Student: The target is shikimate kinase from Chloroflexota: MNQTIILIGPLGAGKTTVGHLLAEKLDLPFCSVDDVRGAYYREVGYDQTSASQIAASDQGIQGVLRYSKPFEARMVEKVLADHHGIIDLGASNSVYDDKRLLTRVENALAPYPHVILLLPSPDMDESVEILKNRLTRMLIKAGKEFTNELFELNQYFLKHPSNHQLAKLVIYTKDKTPEEICADILQRLE
The starting minibinder is: MSIVVILLKLFDPETAFMLLSKSKGGKYTEEEVEEAAEEILEEGENSEEAKEAAEEIKEAWKKQNQ

Predicted starting complex, target first:
């Protein structure tokens, strides 16, 4: 647990790139929740048919999120129990409107001294714009309406208080290379 | 990077496909689905997880067209 570093933050915050570099520098395993979600969802009883039916309905992305949140919290508990090293929790798995689920995840993270929130800037308006620009560059072709829906979702993640409640360290990434971000993290953890 | 690859950072493959299909009006061709599957494989560097996700995207498309 003392070696394990957990990364949280919105889409485009740099978790994957920084996470891989940290794992390389520290000679530790790397686990992204994004890569193991399917296996853990099956284990905790996530019903893919129900989720896909909600996705197809008028409830859309918000309905799917509401359905998935209890399973996200259980997945976080299992991932933390099964993995060590650098753990990228993804953009959604640190954000909870339901206070019981937030408490559950907070308890699971409590033994870990290194829970790091990556954000572009301490200025929220600047972070919104930086993440919007990064997400736009990540997209090759998308419908304008769904692109806006994705931007709104990422702003919800960015602005949600859960991340600051769970984080034990916040690192700002604006105008820094991944190498500089890793060096900053390592210095702060000593 | 396609929108499906980004949605896979948040959702399981079938759910990601259904969200995307609803947004587009459900008009994906077989060629478009094969291209999305190839992008998933490239982004995941042909990992077993990427292979599974790519197959689930194709299966979701087949179900929609039955």
Where do they meet?

Tutor: Binder helix 1 lies against the target's hydrophobic Leu135, Met138, Leu139 and Phe146, and reaches Asp34 and Arg37. Helix 2 runs along target Gln48 to Val64, while helix 4 approaches Asp35 and Arg42. All structures and binding effects here are modeled estimates, untested by experiment.

Student: Each mutant faces the incumbent, the best design so far. Binder Ala60 has no stable target contact. Does A60Y push predicted affinity up or down?

Tutor: Down. The tyrosine only grazes target Ser52, and binder Asp12 and Glu56 lose hydrogen bonds to target Gln48. The ring may disturb its neighbors for little return.

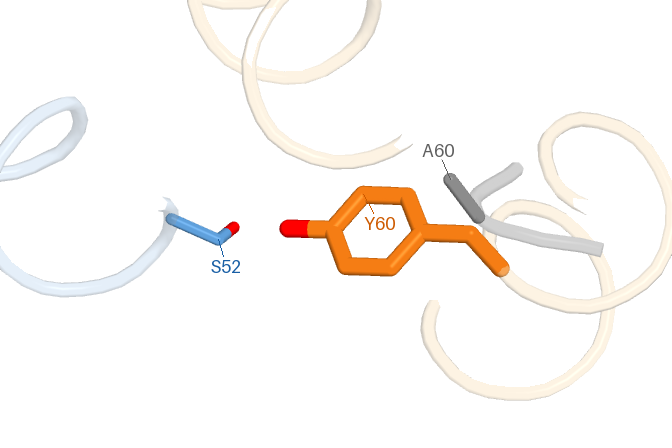
A60Y near target Ser52, with the old side chain gray, the new one orange and target residues blue. These views use one predicted model apiece and draw its polar contacts as dashes; some don't hold up in repeat predictions, and the text doesn't count them.

Student: Binder Ile3 contacts target Leu139, Phe146 and Leu150; binder Met18 contacts Ser52. Which is predicted to bind more tightly, I3L+M18E or the incumbent?

Tutor: The mutant, which becomes the incumbent. Leu3 meets target Ala142 and Phe146, Glu18 meets Ala55 and Ala56, and binder Lys9 gains a salt bridge to target Asp34. The helices may sit better, but neither substitution can be credited alone.

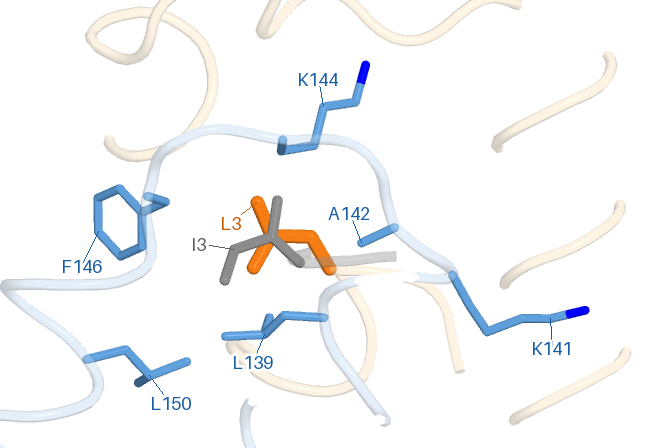
I3L among target Leu139, Ala142, Phe146 and Leu150.

Student: Binder Ser23 rests on target Phe146. Does S23M leave predicted binding better or worse?

Tutor: Worse. Methionine reaches target Ile61 instead, and binder Leu19 also loses Phe146. A longer side chain seems to disrupt packing around that ring.

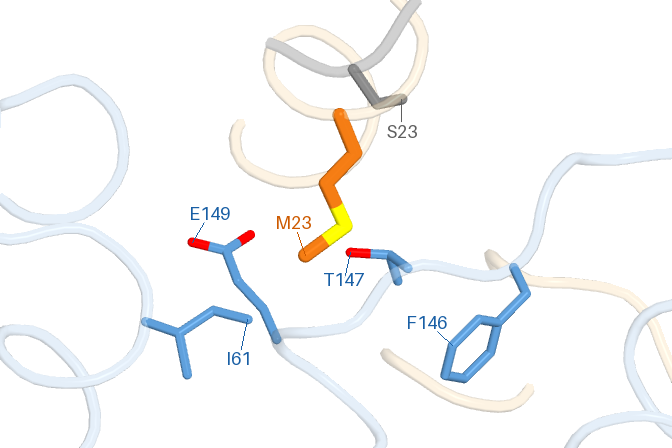
S23M with target Ile61 and Phe146.

Student: Binder Leu3 touches target Ala142 and Phe146, and binder Lys63 brushes Thr49. Which way does L3W+K63A move the modeled affinity?

Tutor: Sharply down. Tryptophan contacts target Leu139, Lys144, Phe146 and Leu150, but Ala63 has no lasting partner and binder Leu19 loses Phe146. Crowding is plausible, though removing the lysine could also matter.

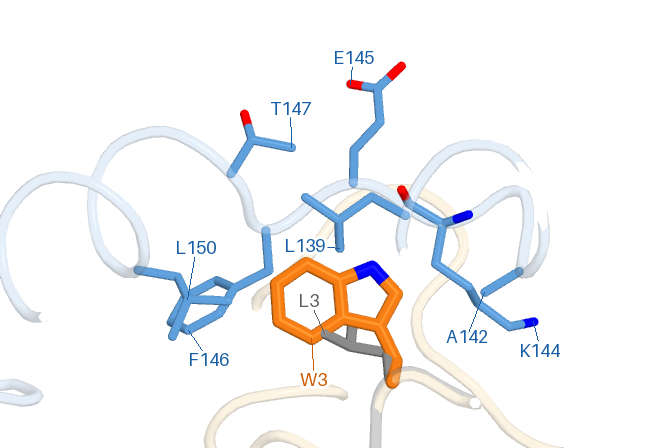
L3W among target Leu139, Lys144, Phe146 and Leu150.

Student: Binder Glu49 lies against target Val36. Between E49L and the incumbent, which should bind more tightly?

Tutor: The incumbent, by prediction. Leucine adds target Cys31, but binder Glu14 and Thr15 lose hydrogen bonds to target Gln48 and Ser52. Hydrophobic packing here may shift helix 2.

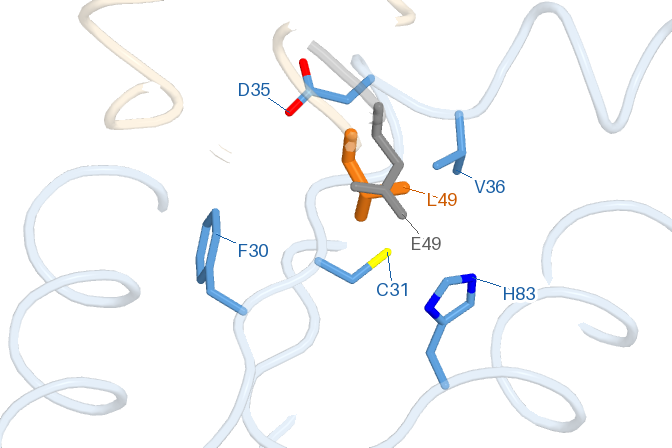
E49L beside target Cys31 and Val36.

Student: Binder Ile40 skims target Asp35. Is I40K expected to bind better or worse?

Tutor: About equally, so the incumbent stays. Lys40 forms a salt bridge with Asp35, while binder Lys9 loses its bridge to target Asp34 and binder Leu8 its hydrogen bond to Arg37. The changes may cancel.

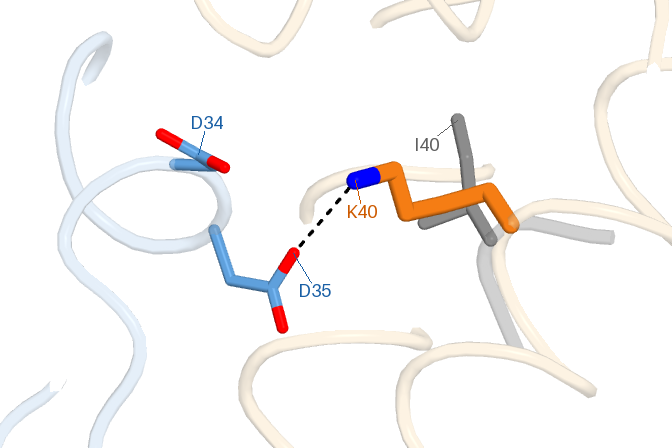
I40K near target Asp34 and Asp35.

Student: Binder Lys24 has no persistent target contact. Does K24T raise or lower predicted affinity?

Tutor: It raises it, and the substitution is kept. Threonine has no regular partner either, so the contacts don't explain the gain.

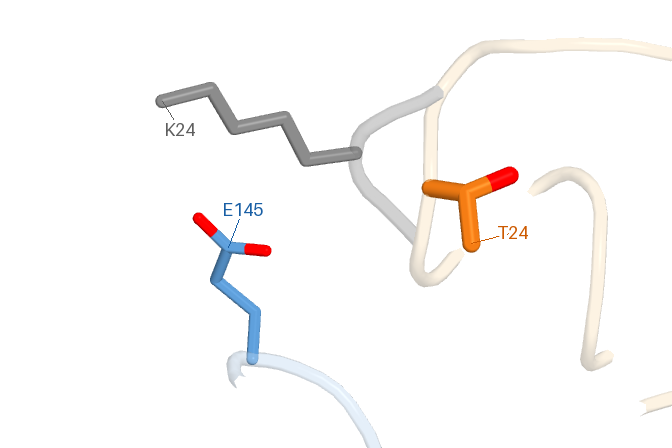
K24T with target Glu145.

Student: Binder Thr15 hydrogen-bonds to the backbone of target Ser52 and touches Val64; binder Glu49 touches Val36. Do the predictions prefer T15D+E49P or the incumbent?

Tutor: The incumbent, by far. Asp15 trades Ser52 for a hydrogen bond to target Tyr46, which binder Asp12 loses. Pro49 retains Val36. A charge beside Val64 or a proline in helix 4 could each be costly.

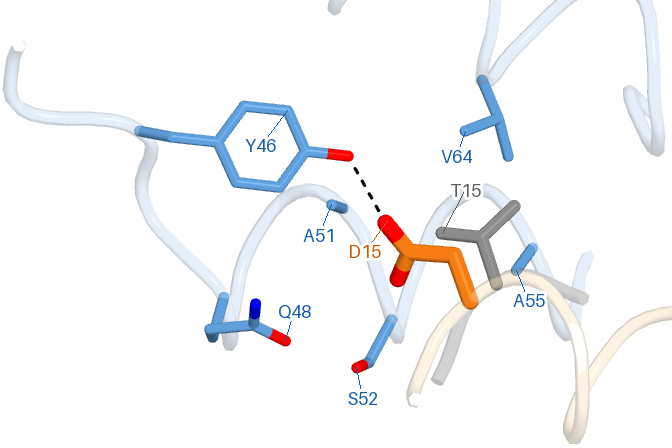
T15D among target Tyr46, Ala51, Ser52 and Val64.

Student: Binder Glu49 still sits on target Val36. Is modeled binding better or worse with E49S?

Tutor: Neither, and the incumbent remains. Serine scarcely reaches target Asp35 and Val36, suggesting the glutamate's packing adds little. A small polar residue is tolerated where leucine is not.

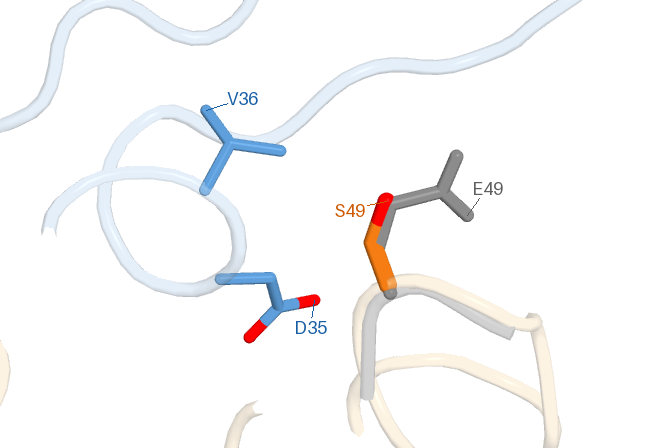
E49S near target Asp35 and Val36.

Student: Binder Lys9 lies along target Leu11 and Asp34, with its backbone hydrogen-bonded to Arg37. Does K9T send predicted affinity up or down?

Tutor: Far down. Threonine keeps Asp34 and the backbone bond but loses Leu11. Lysine probably suits this spot by offering a long nonpolar stem and a positive tip near the aspartate.

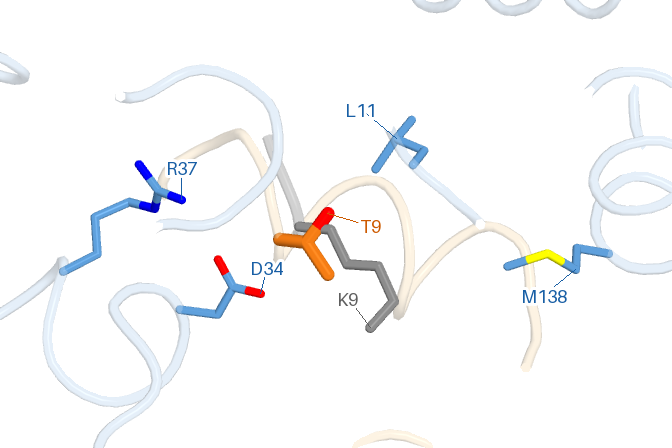
K9T with target Leu11, Asp34 and Arg37.

Student: Back to binder Leu3, on target Ala142 and Phe146. Which is the tighter predicted binder, L3V or the incumbent?

Tutor: They look equivalent, so leucine stays. Valine contacts target Leu139 and Ala142. This patch seems to accept modest aliphatic side chains.

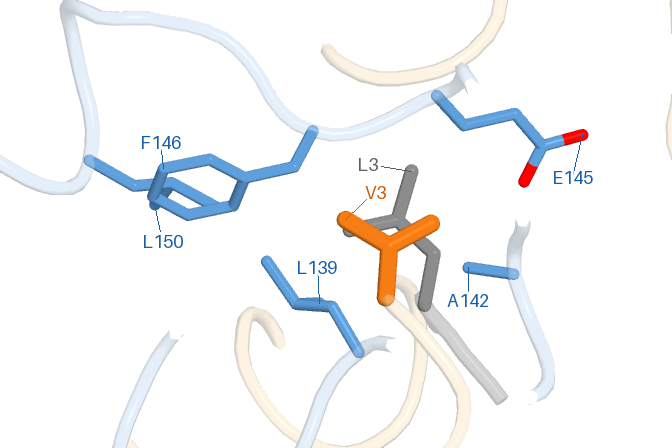
L3V among target Leu139, Ala142 and Phe146.

Student: Binder Ile6 contacts target Met138 and Leu139, and binder Glu18 contacts Ala55 and Ala56. Should I6L+E18H bind better or worse?

Tutor: Much worse, in the prediction. Leu6 adds target Leu11 and Leu135, but His18 moves to Ser52, and binder Glu14 and Thr15 lose their hydrogen bonds to the target. Helix 2 may be unsettled, though either substitution could be responsible.

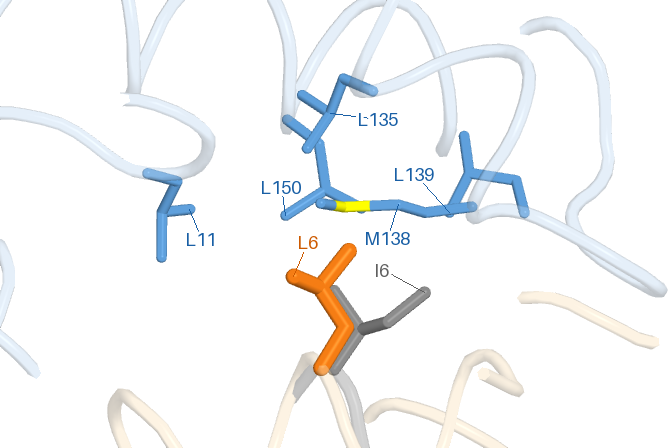
I6L among target Leu11, Leu135, Met138 and Leu139.

Student: Binder Lys9 meets target Leu11, Asp34 and Arg37, and binder Glu49 meets Val36. What does K9R+E49F do to computed affinity?

Tutor: It drops steeply. Arginine keeps those partners, while Phe49 shifts to target Asp35 and binder Phe11 loses Ile61. A hydrophobic residue at 49 would echo E49L, but arginine isn't cleared.

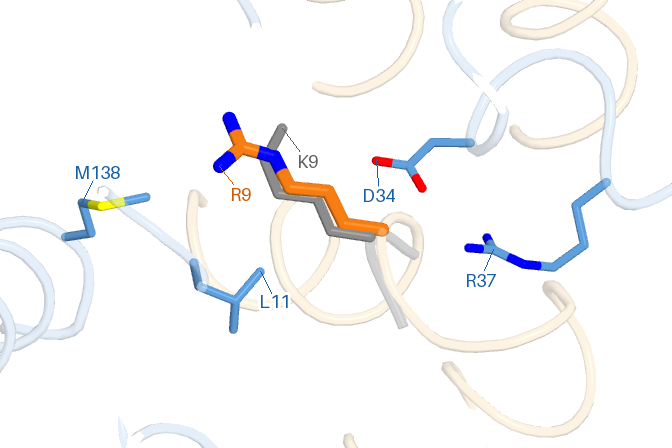
K9R with target Leu11, Asp34 and Arg37.

Student: Binder Thr15 engages target Ser52 and Val64, and binder Glu18 engages Ala55 and Ala56. Which should hold more tightly, T15A+E18Q or the incumbent?

Tutor: The incumbent, by a wide predicted margin. Ala15 touches only target Ala51, Gln18 touches Ser52 and Ala55, and binder Glu14 leaves Gln48. Threonine's hydroxyl and methyl may both matter, although position 15 never changes alone.

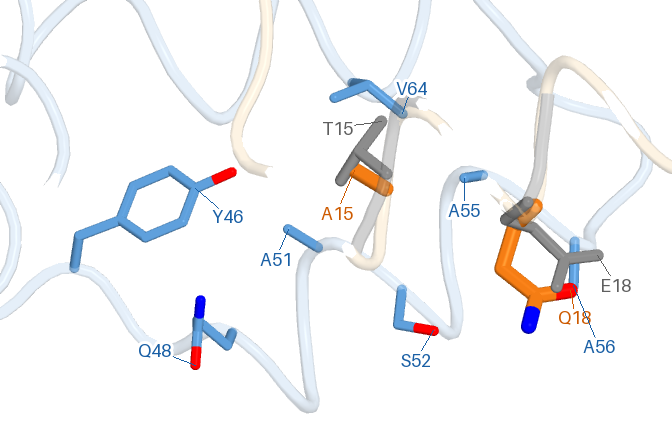
T15A+E18Q with target Ala51, Ser52, Ala55, Ala56 and Val64.

Student: Binder Met1 grazes target Met138; binder Glu14 lies against Gln48 and makes a backbone hydrogen bond with it. Does M1I+E14N improve or weaken predicted binding?

Tutor: It weakens it greatly. Ile1 rests on Met138 and Asn14 hydrogen-bonds to Gln48 without packing against it, while binder Glu43 and Glu45 lose target His20. Asparagine's shorter reach and poor helix propensity might contribute, but the effects aren't separated.

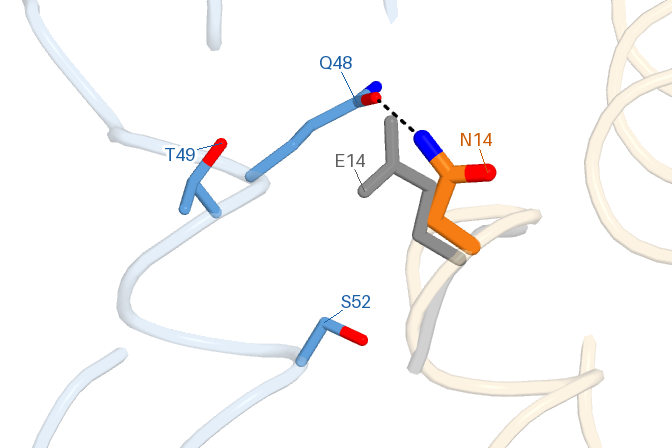
E14N near target Gln48, Thr49 and Ser52.

Student: Binder Leu10 contacts target Leu11 and Phe157, while binder Gly26 has no settled contact. Does L10I+G26S push modeled affinity up or down?

Tutor: Up, and it becomes the incumbent. Ile10 contacts target Leu153 and Phe157; Ser26 stays off the interface. Isoleucine may fit that hydrophobic patch better, or serine may steady the binder's loop.

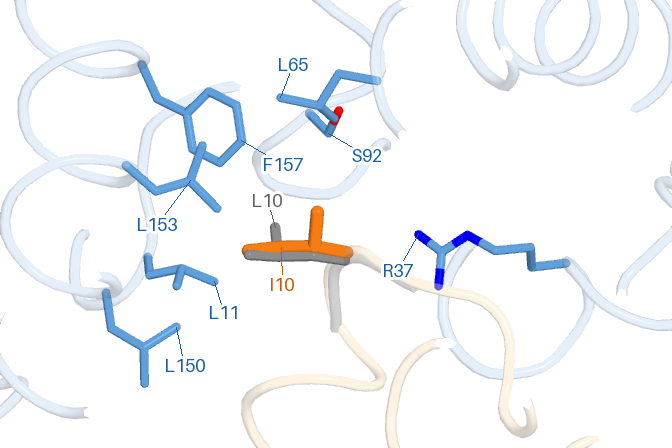
L10I among target Leu11, Leu153 and Phe157.

Student: Binder Pro13 brushes target Gln48, and binder Ser47 brushes Asp35. Which is predicted to bind more tightly, P13N+S47L or the incumbent?

Tutor: The incumbent, by a long way. Asn13 still only skims Gln48, Leu47 finds no stable partner, and binder Glu43 loses target Thr16 and His20. The original residues may shape the binder at the start of helix 2 and before helix 4.

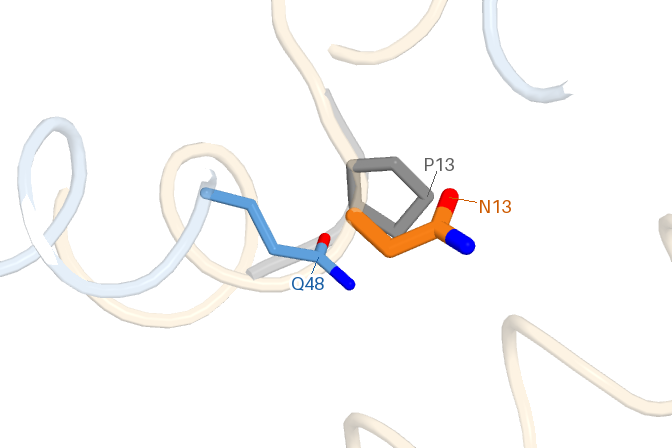
P13N near target Gln48.

Student: So which design is best overall?

Tutor: The one carrying I3L+L10I+M18E+K24T+G26S, predicted to bind far better than the start: MSLVVILLKIFDPETAFELLSKSTGSKYTEEEVEEAAEEILEEGENSEEAKEAAEEIKEAWKKQNQ

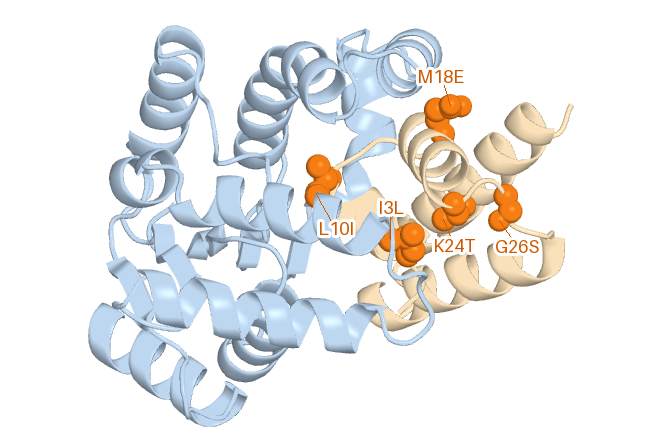
The final complex, with the target pale blue, the binder pale orange and side chains that differ from the start as orange spheres.

Student: What does this target want from a binder?

Tutor: The predictions favor aliphatic residues at binder positions 3, 6, 7 and 10, covering the target's hydrophobic surface from Leu135 to Phe157, with Phe11 and Leu19 against target Ile61. They favor binder Lys9 between target Leu11 and Asp34, and a polar edge of Asp12, Glu14, Thr15 and Glu18 along target Tyr46 to Ala56. Binder Glu52 and Glu56 pair with target Arg42, and Thr24 helps for unclear reasons.

They argue against tyrosine at binder position 60, methionine at 23, leucine at 49 and threonine at 9. Tryptophan at 3 and replacements for Pro13, Glu14 or Thr15 are suspect too, though seen only in double mutants. Extra contacts often bring no predicted gain when existing hydrogen bonds or packing are lost.